A tyrosine on a β-strand is the landmark of this site, with charged residues around it and a loop and a short helix nearby. It belongs to the ClpXP protease specificity-enhancing factor from Betaproteobacteria, and our binder is an antibody Fv. Every structure and binding outcome here is predicted by computation rather than measured.

Target: MDKKKPYLIKAIYDWCLNENTTPFLTVRLNGKSVVPIQFINEAEITLNISASATNGLSFNENDISFKARFNGIEEYLSIDYIEITAIFSKEDGDGLLFEVNTNNESSKQNSYKNSHLKVIK

Starting antibody: VH: EVQLVESGGGLVQPGGSLRLSCAASGFDDDINVYHWVRQAPGKGLEWVASIIVRGDDTYYADSVKGRFTISADTSKNTAYLQMNSLRAEDTAVYYCARAVRLYGQLLIAYWGQGTLVTVSS VL: DIQMTQSPSSLSASVGDRVTITCRASQSIDIGLAWYQQKPGKAPKLLIYSAKKLQSGVPSRFSGSRSGTDFTLTISSLQPEDFATYYCQQSYSQSSYTFGQGTKVEIK

Co-folded model of the target and the binder:
């Protein structure tokens, strides 16, 4: 994993809070994140990680963790940074894209080579 | 090599209290999910309580809500079950268990050997 | 709450028999079902998760299947070490972990 990626995600998250916009994540699921079982077979999901949509949001060393409600049930989620494909403002559409290497289980050092920064406009 | 060791079981009178401990060793996951599951003599498995330590999230079976409290001490790698207002129907072997992450789920996978709690006059 | 109804409560079988155990959920749990094996005096052991996925180290004679809210554990050719009690458990909700009442598999 690119070691800068968690810092960049936190930066966009904080920017969203400062602008009173809604931070959204897109996540390409490949078994590293913990999600509600109804999403396990989705190739990609989009999550609202704003304070109003989450409980106990935390940026950890390897993941973002929080609780959120799905179909009336509160669920614990752990989103591995390696599976995050974007963070952006719902209202503005601005943020960062990250390329996810589908075979990056082969090298821990590939973070420099496989992460690309793109601005969504 | 992972281990879960329960302790604190014994004989107690109805209305009494007892504290169970579950010492964990060899685990290197950062979410730390513990469960207590009990089994009355000759009966099936009954889930009692769970804690997601990193989120300080606790869950209880209806049969024990208000009487039992699950907690953990991360510095000691130990989970606890405080049992108050004990009843005869609480008599069981109490297993401590830990979750593993498998295909995006937190599943009960590691179990201790259990500690017997007998509630009798 | 999600209730798990397991059948039969017990069965007798011989080595080499095909054994089938069923579990019905009271509501949709998607694929969120696990199977556990428990031998007398021992802690349970995870066999199958996500309805059909075999846990590492579990023999291939064990298999799981799903049809809607009905789930099945099958042992294709029963071995002496398979005489045990089997439990299903819903893994759909993180806020409760309901077990079926168990199926005891005994020597005929």
């Amino acid at each position: 994993m690119d070691k800068k990626k968690p810092y960049l995600i936190k930066a966009i998250y904080d920017w969203c809070l400062n602008e009173n916009t809604t931070p959204f994540l897109t996540v390409r699921l490949n078994g590293k994140s913990v999600v509600p079982i109804q999403f396990i077979n989705e190739a990609e999901i989009t999550l609202n990680i704003s304070a109003s949509a989450t409980n106990g949001l935390s940026f950890n060393e390897n993941d973002i963790s929080f609780k959120a409600r799905f179909n009336g049930i509160e669920e614990y989620l752990s989103i591995d940074y390696i599976e995050i494909t974007a963070i952006f403002s719902k209202e503005d559409g601005d943020g960062l894209l990250f390329e996810v290497n589908t075979n990056n289980e082969s090298s821990k050092q590939n973070s420099y080579k496989n992460s690309h920064l793109k601005v969504i406009k | 090599e992972v281990q879960l060791v329960e302790s604190g079981g014994g004989l107690v009178q109805p209305g009494g209290s007892l504290r169970l401990s579950c010492a964990a060793s060899g685990f290197d996951d950062d979410i730390n999910v513990y469960h207590w599951v009990r089994q009355a003599p000759g009966k099936g498995l009954e889930w009692v309580a769970s804690i997601i330590v990193r989120g300080d999230d606790t869950y209880y079976a209806d049969s024990v809500k208000g009487r039992f409290t699950i907690s953990a001490d991360t510095s000691k790698n130990t989970a606890y079950l405080q049992m108050n207002s004990l009843r005869a129907e609480d008599t069981a072997v109490y297993y401590c268990a830990r979750a593993v992450r498998l295909y995006g789920q937190l599943l009960i996978a590691y179990w201790g050997q259990g500690t017997l709690v007998t509630v009798s006059s | 709450d999600i209730q798990m109804t397991q059948s039969p409560s017990s069965l007798s079988a011989s080595v080499g028999d095909r054994v089938t155990i069923t579990c019905r959920a009271s509501q949709s749990i998607d694929i969120g079902l696990a199977w556990y094996q428990q031998k007398p005096g021992k802690a349970p052991k995870l066999l199958i998760y996500s309805a059909k996925k075999l846990q590492s180290g579990v023999p291939s004679r064990f298999s799981g299947s799903r049809s809607g809210t009905d789930f099945t554990l099958t042992i294709s050719s029963l071995q002496p070490e398979d005489f045990a009690t089997y439990y299903c458990q819903q893994s759909y909700s993180q806020s409760s972990y309901t077990f079926g009442q168990g199926t005891k598999v005994e020597i005929k």

Numbering runs sequentially along each chain. Antibody residues are labeled heavy-chain or light-chain, and all others belong to the target.

That tyrosine is Tyr76. In the starting model, heavy-chain Ile31 and Ile52 rest against it, while heavy-chain Arg54 hydrogen-bonds to it and forms a salt bridge with Asp63. CDR-H3 runs along the target loop from Lys32 to Val35, and both chains reach Ile37 in the helix. Each new design is compared with the best so far, the working design.

We begin with light-chain I29L, in CDR-L1, where the isoleucine only grazes Ile37. Our calculations indicate that the mutation is roughly neutral toward complex formation, so the working design stays as it is. Leucine grazes Ile37 too, as might be expected of a swap between isomers. Elsewhere, heavy-chain Tyr103 picks up contacts with Ile40 and Asn41, without evident benefit.

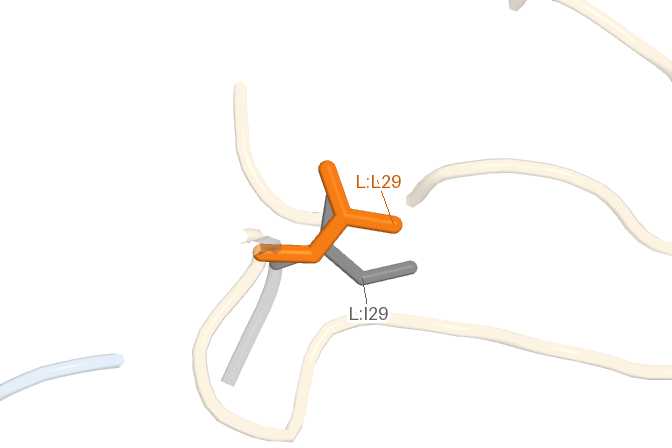
Light-chain I29L, with the old side chain gray and the new one orange; target residues are blue in the close-ups, but none is near enough to appear here. These views use one predicted model apiece and draw its polar contacts as dashes; a bond that most other predictions lack is treated as absent in the text.

Heavy-chain Q105V changes a CDR-H3 glutamine that lies against Ile37 and Ile40. Introducing it is predicted to lower binding, and we keep the glutamine. Valine touches the same isoleucines, so the contacts don't explain the loss. Hydrophobic neighbors are apparently not reason enough to give up a polar side chain.

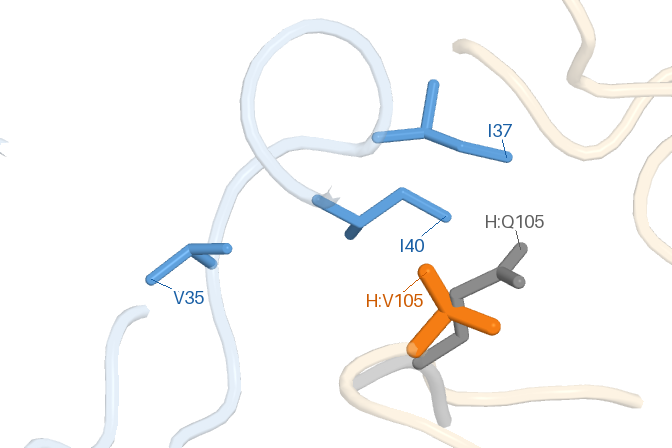
Heavy-chain Q105V with target Val35, Ile37 and Ile40.

Heavy-chain D30G removes a CDR-H1 aspartate that sits close to another negative charge, Asp63. In simulations of the complex, the variant binds less favorably than the working design, and it is dropped. Glycine makes no lasting contact with the target. Relieving charge repulsion should help, so the cost may lie elsewhere, perhaps in the flexibility that glycine adds to the loop.

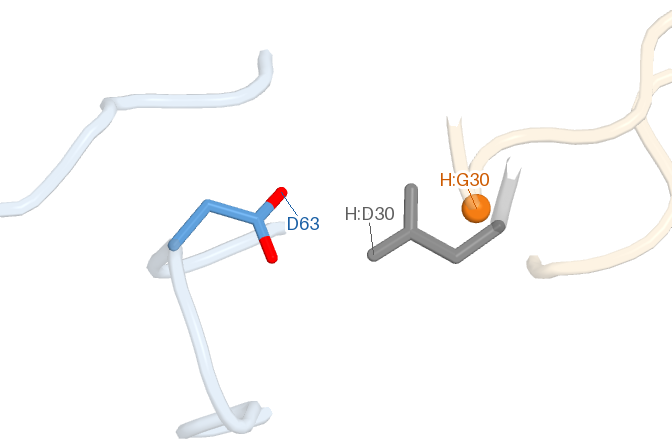
Heavy-chain D30G with target Asp63.

In CDR-L3, light-chain Gln94 nestles against Glu75 and Tyr76 and hydrogen-bonds to the Tyr76 backbone. For Q94K, the computed call is much worse, and the glutamine stays. Lysine loses the hydrogen bond and only brushes the strand. A positive charge beside Glu75 sounds attractive, but it seems a poor substitute for an amide that fits against the backbone.

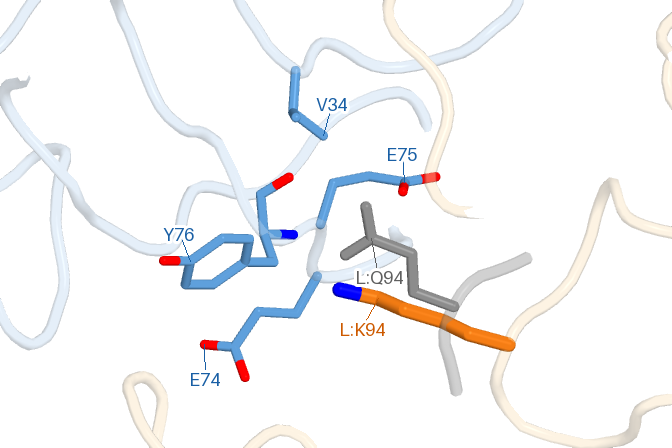
Light-chain Q94K with target Val34, Glu74, Glu75 and Tyr76.

Light-chain S91Y, in the same loop, replaces a serine that hardly reaches Ile37. In the model, this variant looks like a better binder, and it becomes the working design. The tyrosine sits against Ile37, plausibly covering hydrophobic surface that serine is too small to reach. Its surroundings shift too: light-chain Asp30 takes over from light-chain Ile31 in touching Ile37, and heavy-chain Gly104 gains a backbone hydrogen bond with Gly31. The benefit may therefore be partly indirect.

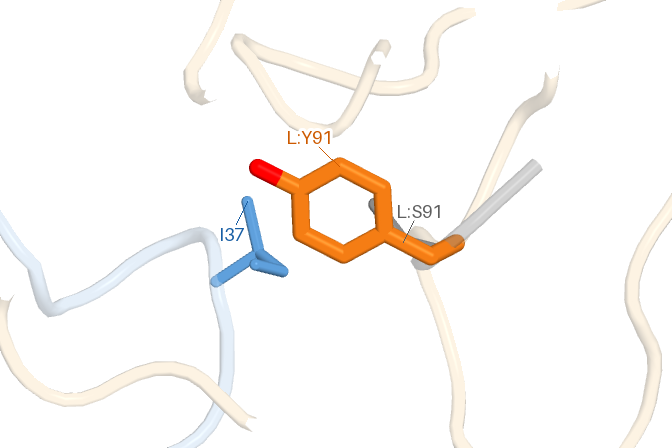
Light-chain S91Y with target Ile37.

Heavy-chain G104N puts a side chain on that CDR-H3 glycine, whose backbone pairs with the backbone of Gly31. When it is modeled, the complex is severely destabilized, so we keep the glycine. The variant yields no reliable pose from which to read contacts. A reasonable guess is that the close approach leaves no room for a side chain, or needs a backbone shape that glycine adopts most easily.

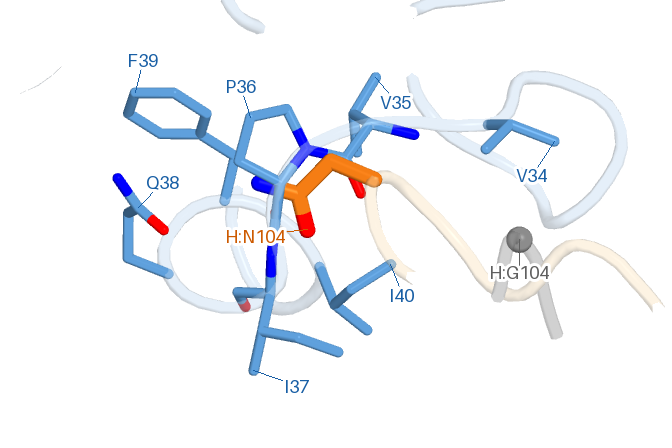
Heavy-chain G104N laid onto the earlier design's pose, with target residues Val34 through Ile40.

Heavy-chain D57L changes a CDR-H2 aspartate that leans on Lys67 and forms a salt bridge with it, while also lying near the negative Glu74. Our calculations indicate that the mutation favors complex formation, and it joins light-chain S91Y in the working design. Leucine lies across Lys67, Glu74, Glu75 and Tyr76. Charged side chains have hydrocarbon stems, and covering these while shedding the repulsion from Glu74 probably outweighs the lost salt bridge.

The wider interface adjusts as well. Heavy-chain Tyr59 and Gln105 gain hydrogen bonds to the backbones of Glu74 and Val35, respectively, and heavy-chain Asp30 no longer sits close to Asp63. Light-chain Asp30 and Tyr91 lose their packing against Ile37.

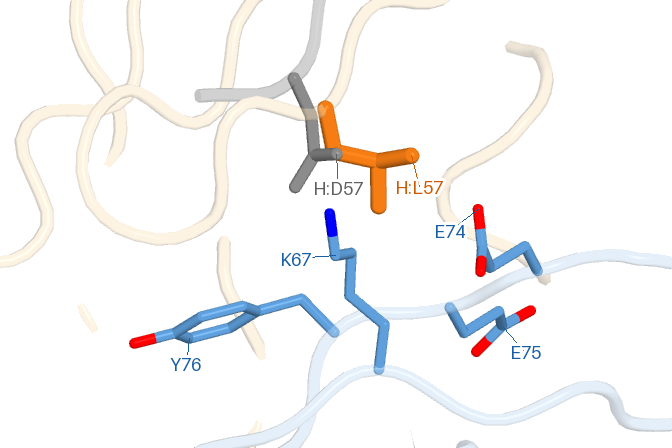
Heavy-chain D57L with target Lys67, Glu74, Glu75 and Tyr76.

Back in CDR-H3, heavy-chain Y103R replaces a ring that rests on Ile40. Introducing it is expected to leave binding about the same, and it is not adopted. Arginine gives up Ile40 and just skims Gly31, which suggests that the ring's contact contributes little.

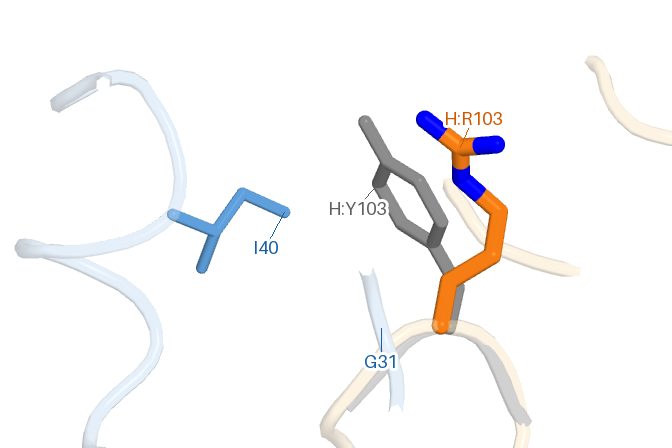
Heavy-chain Y103R with target Gly31 and Ile40.

Light-chain D30S shortens a CDR-L1 aspartate that now hydrogen-bonds to Asn41. In simulations, the variant binds about as favorably as the working design, which we retain. Serine makes only glancing contact with Ile37 and Asn41. The lost bond may be worth little because water can satisfy the same groups.

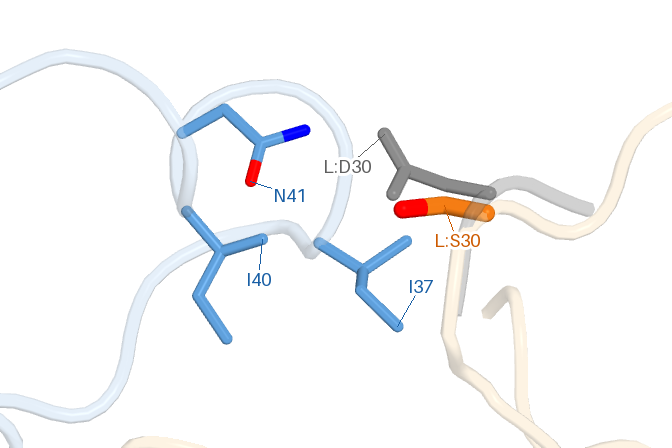
Light-chain D30S with target Ile37, Ile40 and Asn41.

Heavy-chain Q105M revisits the glutamine, which at this stage touches Ile37 and hydrogen-bonds to the Val35 backbone. The predicted call is worse, so glutamine remains. Methionine reaches both Ile37 and Ile40 but lacks the hydrogen bond. Since short valine and long methionine both fall behind, the missing ingredient is more likely the polar amide than length, although that bond was not evident when valine was tried.

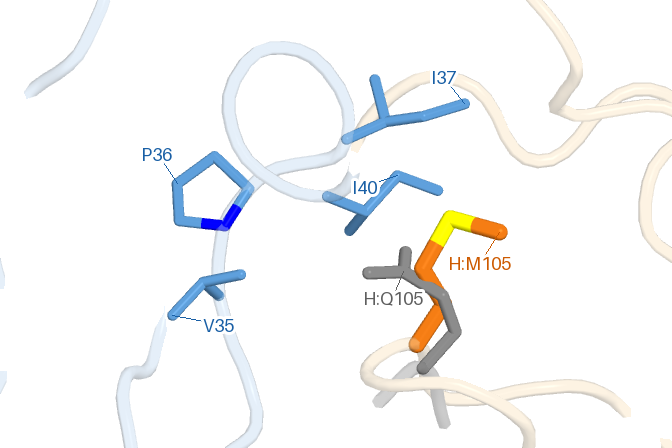
Heavy-chain Q105M with target Val35, Pro36, Ile37 and Ile40.

Light-chain I29P returns to the isoleucine at the fringe of Ile37. As modeled, it looks like neither a better nor a worse binder, and we leave it behind. Proline stays just as marginal, while light-chain Ser93 gains a hydrogen bond to Glu75. With leucine and proline both tolerated, the target appears to ask little of this position.

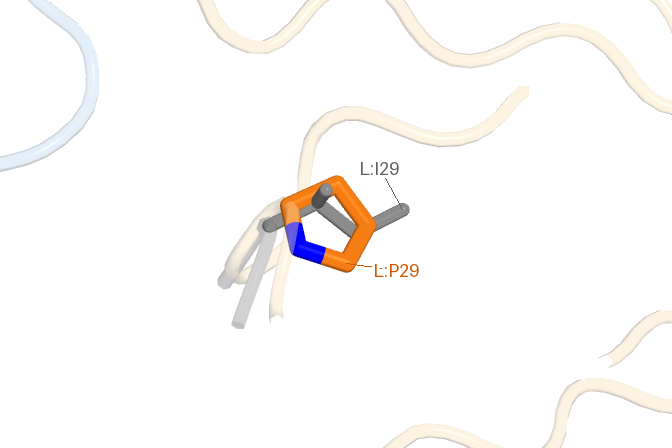
Light-chain I29P, with no target residue near enough to be drawn.

Heavy-chain Y103F takes the hydroxyl off the tyrosine that lies on Ile40. When it is modeled, the complex is essentially unaffected, and the working design stands. Phenylalanine keeps the Ile40 contact. Taken with the arginine result, this implies that neither hydroxyl nor ring is essential.

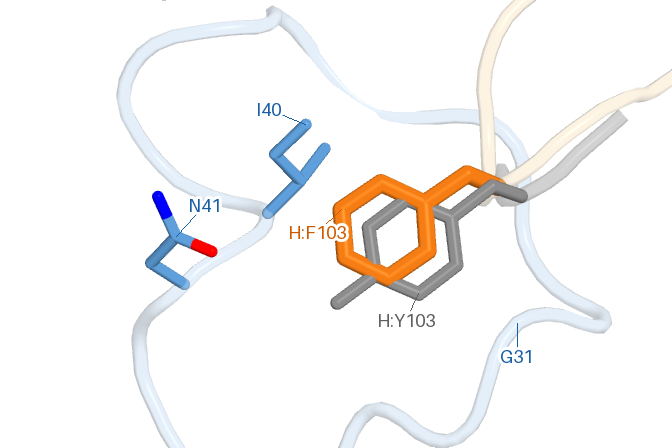
Heavy-chain Y103F with target Gly31, Ile40 and Asn41.

Heavy-chain G104V places a branched, nonpolar side chain on the glycine that bonds to Gly31. Our calculations indicate that it strongly disfavors complex formation, and it is discarded. The Gly31 bond disappears and valine scarcely meets Val34; a new hydrogen bond from the backbone of light-chain Gln94 to Glu75 does not compensate. Polar asparagine and nonpolar valine both fare badly, which points to space or backbone geometry as the constraint.

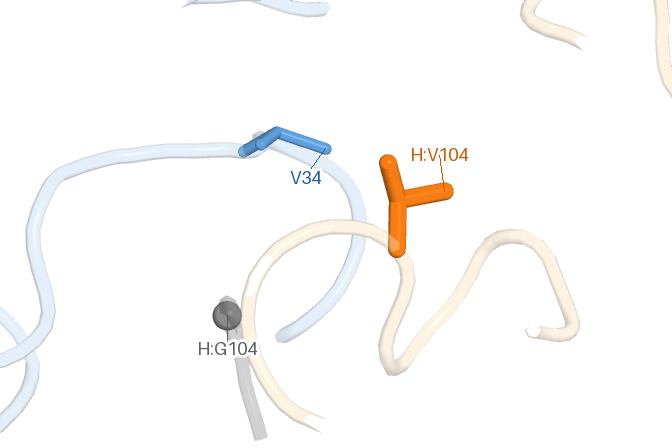
Heavy-chain G104V with target Val34, the old binder laid onto the new pose.

Light-chain K53R alters a CDR-L2 lysine that has no persistent contact with the target. Introducing it is predicted to leave binding intact, and we stay with lysine. Arginine keeps the charge and does not engage the target either, so there is little reason for a change.

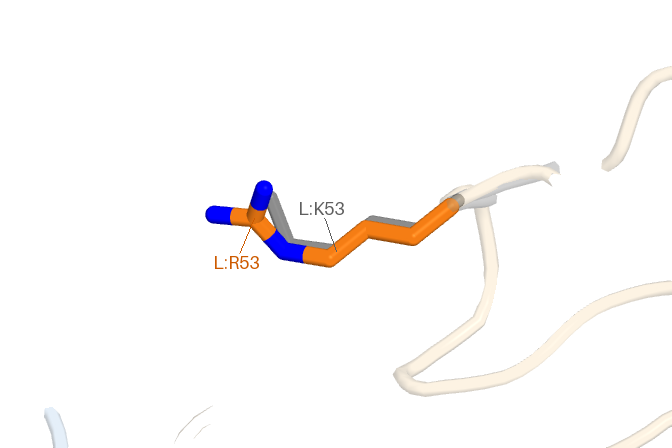
Light-chain K53R, with no target residue near enough to be drawn.

Heavy-chain R101I replaces a CDR-H3 arginine that lies along Lys32 and Val34 and hydrogen-bonds to the Lys32 backbone. In simulations, the variant binds about as well as the working design, and it is not carried forward. Isoleucine keeps only the Val34 contact, while the backbone of light-chain Gln94 gains a hydrogen bond to Glu75. Either the Lys32 contacts matter little or that gain offsets their loss.

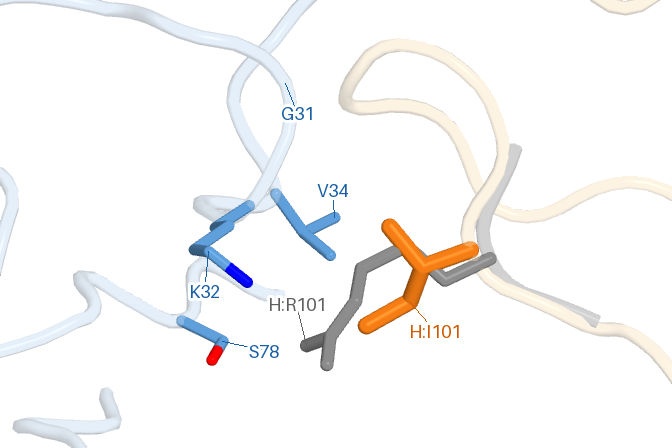
Heavy-chain R101I with target Gly31, Lys32, Val34 and Ser78.

The best design overall carries light-chain S91Y and heavy-chain D57L. It is predicted to bind far better than the starting antibody, and its interface is modeled with confidence.

Final antibody: VH: EVQLVESGGGLVQPGGSLRLSCAASGFDDDINVYHWVRQAPGKGLEWVASIIVRGDLTYYADSVKGRFTISADTSKNTAYLQMNSLRAEDTAVYYCARAVRLYGQLLIAYWGQGTLVTVSS VL: DIQMTQSPSSLSASVGDRVTITCRASQSIDIGLAWYQQKPGKAPKLLIYSAKKLQSGVPSRFSGSRSGTDFTLTISSLQPEDFATYYCQQYYSQSSYTFGQGTKVEIK

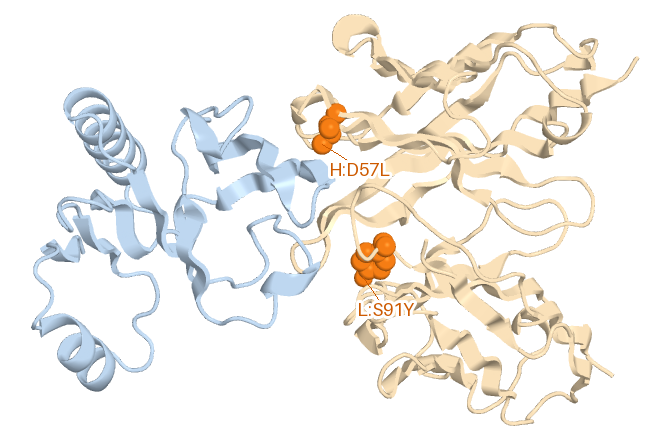
The final complex, with the target pale blue, the antibody pale orange and the side chains that differ from the start as orange spheres.

So what does this target want? Around Tyr76, the predictions favor nonpolar cover together with well-placed hydrogen bonds: leucine at heavy-chain 57, spanning Lys67 and Glu74 to Tyr76, and glutamine at light-chain 94, bonding to the strand's backbone. Heavy-chain Ile31, Ile52 and Arg54 also hold this region in the final model, though they were never varied.

Along the loop and helix, the predictions favor glycine at heavy-chain 104, for a close backbone approach, and glutamine at heavy-chain 105, between Val35 and Ile37. They prefer tyrosine to serine at light-chain 91, even though its contact with Ile37 does not persist in the final model. Heavy-chain 101 and 103 and light-chain 29, 30 and 53 tolerate the replacements tried.

The changes to avoid, by these predictions, are a side chain at heavy-chain 104, a nonpolar replacement at heavy-chain 105, lysine at light-chain 94 and glycine at heavy-chain 30. Charge alone is a poor guide here, and the modeled complex seems to care more about close fit and hydrogen bonds to the target's backbone.